The target is a DUF3303 domain-containing protein from an Omnitrophica bacterium.

Target sequence: MWYWLLATAKAHATPETIAAKRHQWVAQGKDGELAKRCRTAQRYVVEGASPTKVLWLLDTDAPDAVQLITDHFGDLWDIEVVQVTPQSMAQAGPK

Starting nanobody, numbered sequentially along the chain: DVQLVESGGGLVQPGGSLRLSCAASGDTISGYFLGWYRQAPGKQRELVATITPTGFTDYADSVKGRFTISRDNAKNTVYLQMNSLRPEDTAVYYCNAVLELGGNDYDNYWGQGTLVTVSS

The two are predicted to dock like this:
Amino acid sequence: MWYWLLATAKAHATPETIAAKRHQWVAQGKDGELAKRCRTAQRYVVEGASPTKVLWLLDTDAPDAVQLITDHFGDLWDIEVVQVTPQSMAQAGPK
Amino acid sequence: DVQLVESGGGLVQPGGSLRLSCAASGDTISGYFLGWYRQAPGKQRELVATITPTGFTDYADSVKGRFTISRDNAKNTVYLQMNSLRPEDTAVYYCNAVLELGGNDYDNYWGQGTLVTVSS
């Protein structure tokens, strides 16, 4: 199943607190734990957004994969979880 | 490569204090995100405190007001001052250093740990 996690930095988040959370994630080996649960896991920074926004794209059957992200980052980020289905750009018309 | 060596652990009575030190070698720590983690027997390693290159600190709720992380870049050392120690603070304490290399790439280094025992 595919998920977009749409995250907007909370008003109290600063570049320092955001960086700290990412470094704590790395220190605790959570990238590895996410990778075990996902066929695809990719983080994107939204260029020029104010307030700061990031996106995660996950392909996973493990419900705790999303929970890893929301539990760790939810104190600094408002996170909306949207399940999506990939579609080919070549598929057009009223099928 | 960075090597991290913890020291200052020991046996202390409840209510006592200890100061842990972590000496780094192989690189200067000034650009590093530094932290202390602890692991009690049979438990997962948990965050205790972290400090950024600019001096921003973050603490686990269980240690706020009792523990203080600090860094001395000139001595290439990070410290944990532990006051008002409790039996539940008994653990092996590990020093950690993380460096962002650019992109989504990081170096992540750990020390061997130092044992803190809080017991009457």

The structures here are computed rather than measured, so every effect on binding should be read as a prediction.

The first step is p.Phe33Ile, in the nanobody's CDR1, and as far as binding the target goes, it is predicted to be highly detrimental. In the starting design, Phe33 rests against the target's Ala20, His23 and Gln24. With isoleucine there, the model cannot place the binder reliably. Both side chains are hydrophobic, so the likely issue is shape: a flat ring can cover the shallow surface around an alanine and reach its neighbors, while a shorter, branched chain covers less. The starting design remains the incumbent, our best so far.

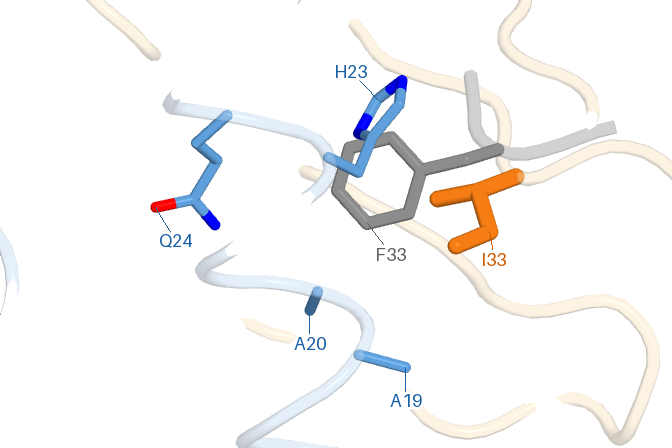
The p.Phe33Ile mutation near the target's Ala19, Ala20, His23 and Gln24, with the old side chain in gray, the new one in orange and target residues in blue. Dashes in these pictures mark polar contacts in a single prediction; a bond that most other predictions lack is treated as absent in the text.

Over in CDR3, p.Tyr106Arg is modeled as a strongly affinity-reducing change. Tyr106 does two jobs, hydrogen bonding to the target's Arg22 and lying against its His23 and Val26. The arginine variant has no dependable docked arrangement to inspect, but it plausibly suffers from losing the ring, and perhaps from bringing a positive charge close to Arg22.

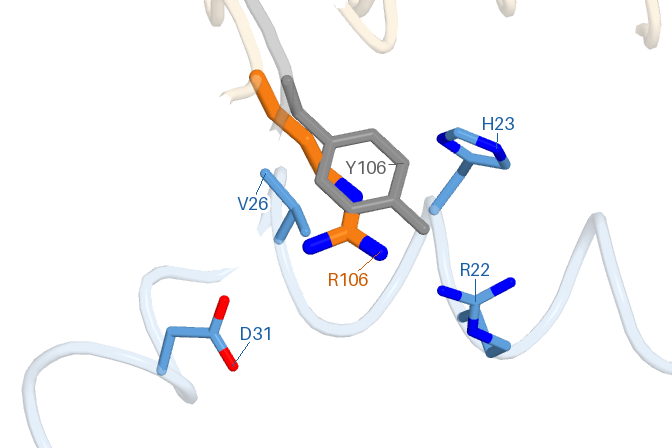
The p.Tyr106Arg mutation with the target's Arg22, His23, Val26 and Asp31.

For the variant combining p.Asn104Ser and p.Tyr106Glu, we'd expect binding to be weaker than the incumbent's. Both original CDR3 residues hydrogen bond to the target's Arg22. Glutamate could in principle form a salt bridge with that arginine, but no convincing complex emerges. Serine has less reach than asparagine, and glutamate lacks tyrosine's broad face, so either mutation could be responsible.

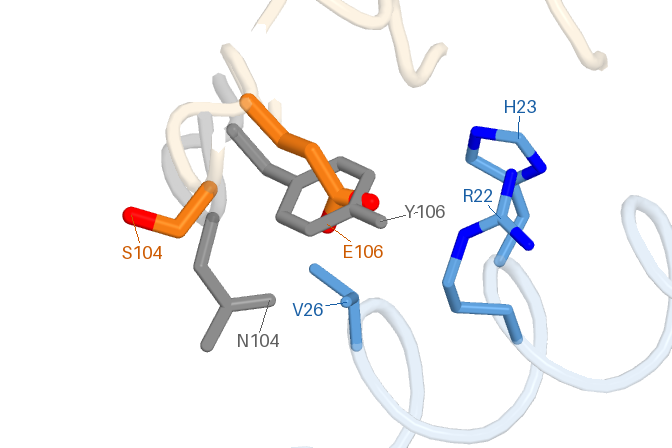
The p.Asn104Ser and p.Tyr106Glu mutations with the target's Arg22, His23 and Val26.

On its own, p.Tyr106Ser is predicted to be detrimental to binding. Serine keeps a hydroxyl group but holds it close to the backbone, with no ring to lay against the target's His23 and Val26. The binder's position is again uncertain. A hydroxyl alone is apparently no substitute for tyrosine.

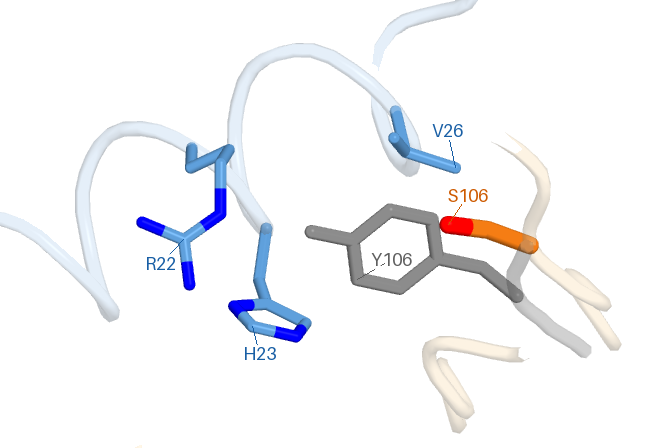
The p.Tyr106Ser mutation with the target's Arg22, His23 and Val26.

Pairing p.Phe56Gly with p.Tyr106Asp gives a large computed drop in affinity. Phe56, in CDR2, normally covers the target's Glu16, Thr17 and Ala20, and glycine leaves no side chain to do that. With the ring at binder position 106 gone too, the variant gives up aromatic contacts in two loops, and the model finds no trustworthy way to dock it. This step cannot tell us what each loss costs.

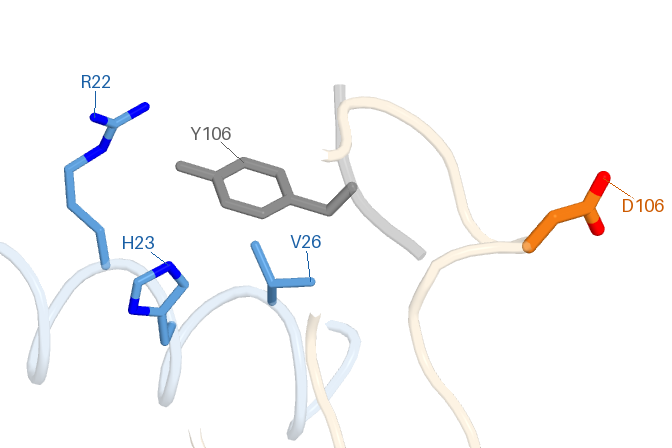
The p.Tyr106Asp mutation, with the variant laid onto the earlier design's pose, beside the target's Arg22, His23 and Val26.

For p.Tyr106Asp alone, we'd expect binding to be much weaker than the incumbent's, so this mutation is damaging even with Phe56 in place. Once more the binding mode is unresolved. Positive, negative and small polar replacements for Tyr106 have now all appeared in poorer designs. The simplest shared explanation is that the aromatic ring against the target's His23 and Val26 matters, and that a charge complementary to Arg22 cannot make up for it.

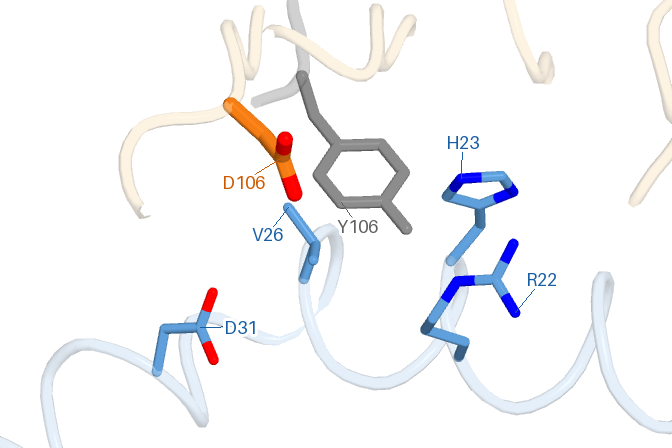
The p.Tyr106Asp mutation with the target's Arg22, His23, Val26 and Asp31.

At the base of CDR3, p.Asn96Ala is predicted to be very harmful to binding. Asn96 only grazes the target's Ala27, yet the alanine variant cannot be positioned with any certainty. That faint contact doesn't explain so large an effect. The asparagine may help support the loop, though that is a guess.

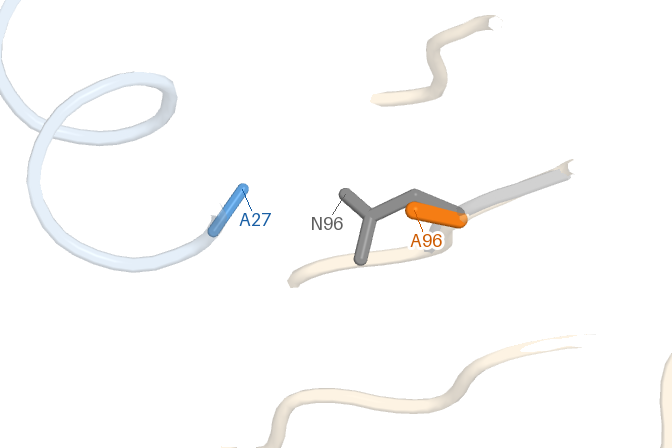
The p.Asn96Ala mutation, with the variant laid onto the earlier design's pose, beside the target's Ala27.

The CDR3 mutation p.Glu100Leu comes out as an affinity-reducing change in the modeled complex. Glu100 just brushes the target's His23, whereas leucine settles against Arg22, and the surrounding interface shifts. The binder's Phe33 gains contact with Ala19, its Thr50 meets His23, and its Asn96 forms a hydrogen bond to His23. In exchange, its Val98 loses Ala27, its Tyr106 loses His23, and its Asn104 no longer hydrogen bonds to Arg22. The lost contacts seem to be worth more than the new ones, and removing a negative charge near Arg22 may add to the cost.

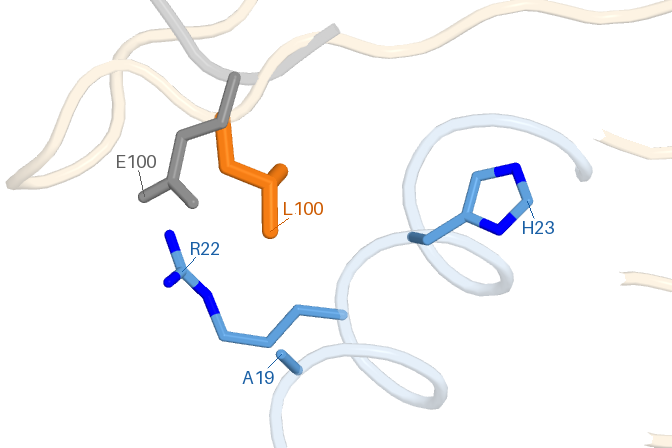
The p.Glu100Leu mutation with the target's Ala19, Arg22 and His23.

With p.Thr52Lys, in CDR2, we'd expect far weaker binding than the incumbent's. Thr52 makes only glancing contact with the target's Ala20. Lysine might look like a partner for the target's nearby Glu16, but the variant yields no reliable complex. One reading is that there is room here for a compact side chain and not for a long, charged one.

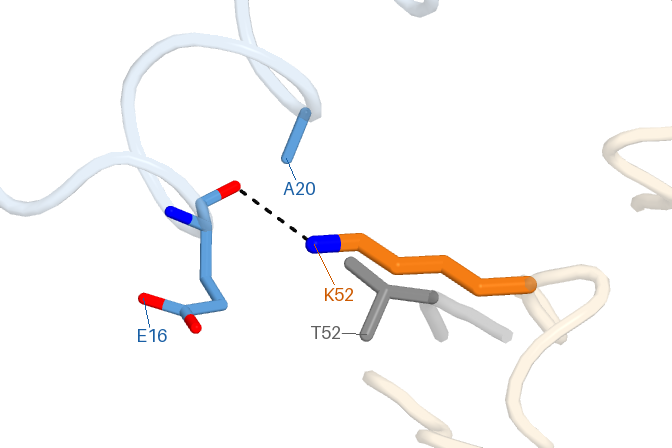
The p.Thr52Lys mutation with the target's Glu16 and Ala20.

As far as predicted binding goes, p.Leu101Val is beneficial. Neither leucine nor valine at this CDR3 position keeps up any contact with the target, so the contacts don't account for the gain. A beta-branched residue restricts the backbone more than leucine does, which might favor a useful loop shape. This variant becomes the incumbent.

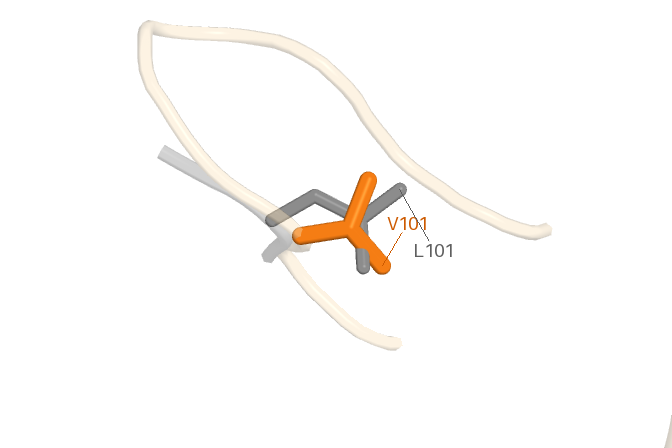
The p.Leu101Val mutation, with no target residue close enough to be drawn.

Back in CDR2, p.Thr54Ser is an affinity-neutral change by the model's reckoning. Threonine hydrogen bonds to the target's Glu16, and serine does the same. The hydroxyl seems to be the working part, with threonine's extra methyl group adding little. The incumbent keeps Thr54.

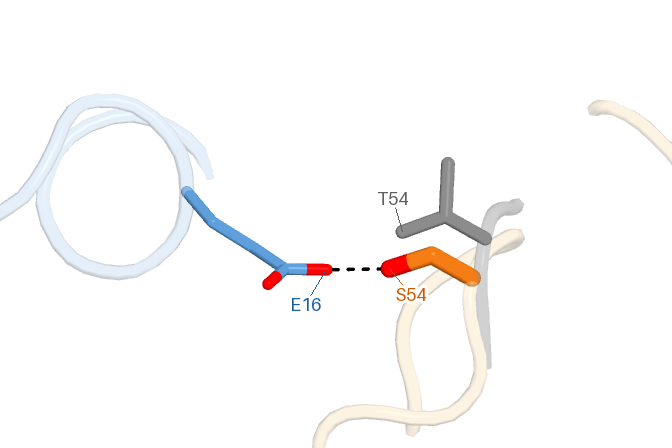
The p.Thr54Ser mutation with the target's Glu16.

For the p.Leu99Arg variant, we'd expect binding to be stronger than the incumbent's. Leu99, in CDR3, has no lasting contact with the target, while arginine reaches just far enough to skim His23. That is thin evidence for a direct interaction, and swapping a greasy side chain for one comfortable in water may also suit the edge of the interface. Arg99 joins Val101 in the new incumbent.

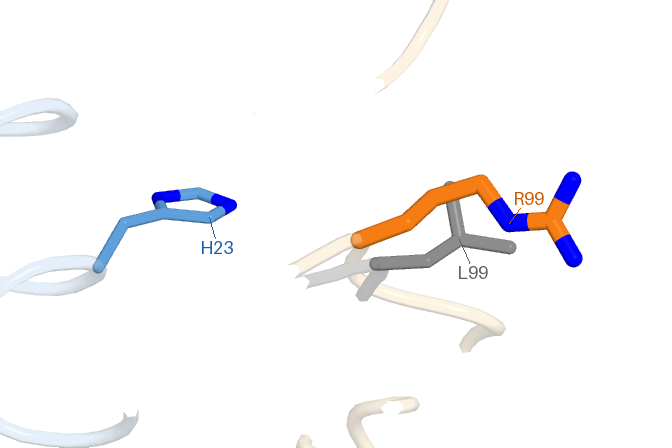
The p.Leu99Arg mutation with the target's His23.

The next step, p.Val101Ile, is predicted to be neutral for binding. Like valine, isoleucine stays clear of the target. Both are beta-branched, which fits the idea that this binder position acts through loop shape, without proving it. Val101 stays.

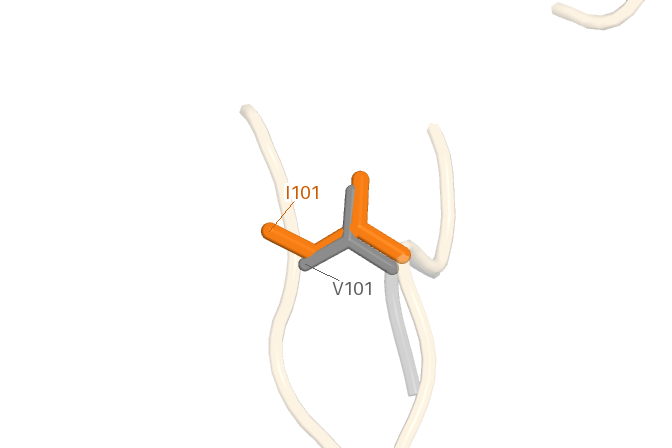
The p.Val101Ile mutation, with no target residue close enough to be drawn.

Together, p.Thr54Ser and p.Phe56Leu make an affinity-enhancing change in the computed complex. Ser54 preserves the hydrogen bond to the target's Glu16. Phe56 leans on the target's Thr17 in the incumbent, whereas Leu56 lies against Glu16, so both mutated residues now engage the same glutamate. The serine swap was neutral in an earlier design, which points toward leucine or the combination, but leucine is not tested alone. Both mutations are carried forward.

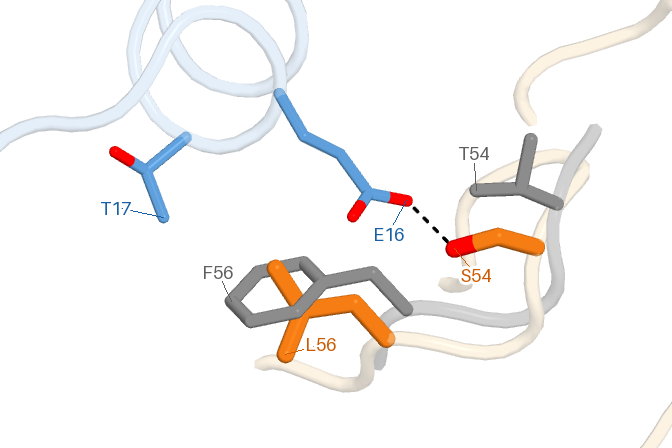
The p.Thr54Ser and p.Phe56Leu mutations with the target's Glu16 and Thr17.

In terms of modeled binding, p.Asp58Tyr is severely detrimental. Asp58, in CDR2, hydrogen bonds to the target's Gln24. Tyrosine loses that bond and makes only marginal contact with the target's Lys21 and Gln24. A short carboxylate is a good acceptor for a glutamine's amide, and the bulky ring apparently finds little to compensate for its loss.

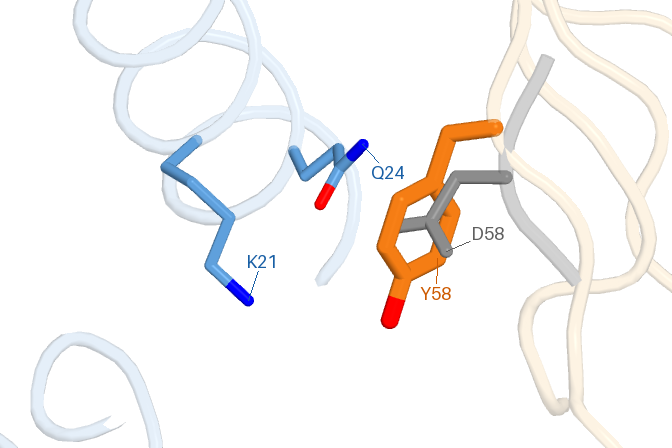
The p.Asp58Tyr mutation with the target's Lys21 and Gln24.

Also in CDR2, p.Thr50Glu is predicted to reduce affinity. Thr50 sits against the target's Gln24 and hydrogen bonds to it. Glutamate keeps both interactions and adds contact with the target's Ala20, so the contacts alone don't explain the decline. It may be costly to bury a charge here, particularly with the binder's Asp58 engaging the same glutamine. The incumbent keeps Thr50.

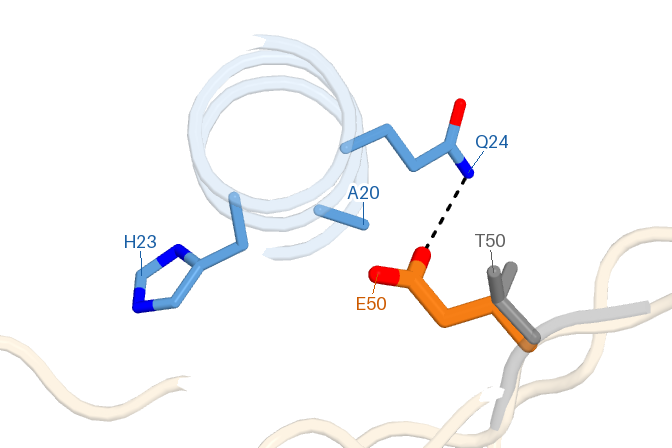
The p.Thr50Glu mutation with the target's Ala20, His23 and Gln24.

The best design overall carries p.Thr54Ser, p.Phe56Leu, p.Leu99Arg and p.Leu101Val. It is predicted to bind far better than the starting nanobody, and its interface is modeled with confidence.

Final sequence: DVQLVESGGGLVQPGGSLRLSCAASGDTISGYFLGWYRQAPGKQRELVATITPSGLTDYADSVKGRFTISRDNAKNTVYLQMNSLRPEDTAVYYCNAVREVGGNDYDNYWGQGTLVTVSS

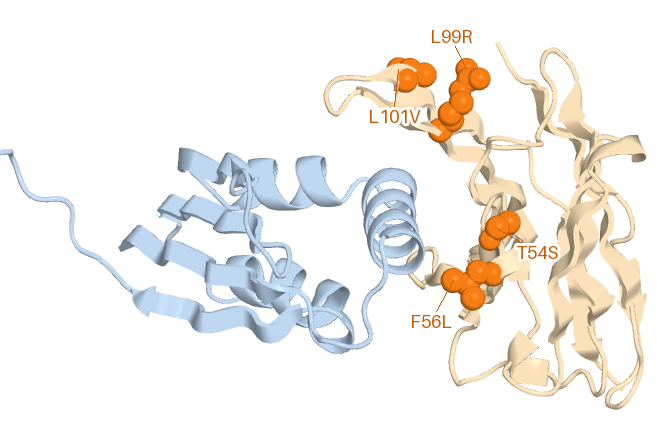
The whole final complex, with the target in pale blue, the binder in pale orange and the side chains that differ from the start as orange spheres.

The predictions favor a binder that covers the target's helical surface from Glu16 to Gln28, with two aromatic residues flanking His23. In the final design, the binder's Phe33 lies over Ala19, Ala20 and His23, and its Tyr106 lies against His23 and Val26, no longer hydrogen bonding to Arg22. The binder's Val98 adds nonpolar contact with His23, Val26 and Ala27. From the framework, Tyr37 meets Ala27 and Gln28, Trp110 meets Ala27 and Leu47 meets Gln24, though none of these four supporting positions is varied.

The target's polar groups appear to want compact hydrogen-bonding partners. Its Gln24 pairs with the binder's Thr50 and Asp58, and its Glu16 with the hydroxyls of Thr52 and Ser54, with Leu56 alongside. Its Arg22 pairs with the binder's Asn104, and the backbone of its Val26 with Asn108. Within CDR3, the predictions also favor keeping Asn96 and Glu100, with arginine at 99 and valine or isoleucine at 101, even though these residues touch the target little or not at all.

They argue against giving up the ring at binder position 33 or 106, putting long charged side chains at 50 or 52, or trading Asp58's hydrogen bond for bulk. Against this target, an extra contact or a seemingly complementary charge is not enough to make a design better.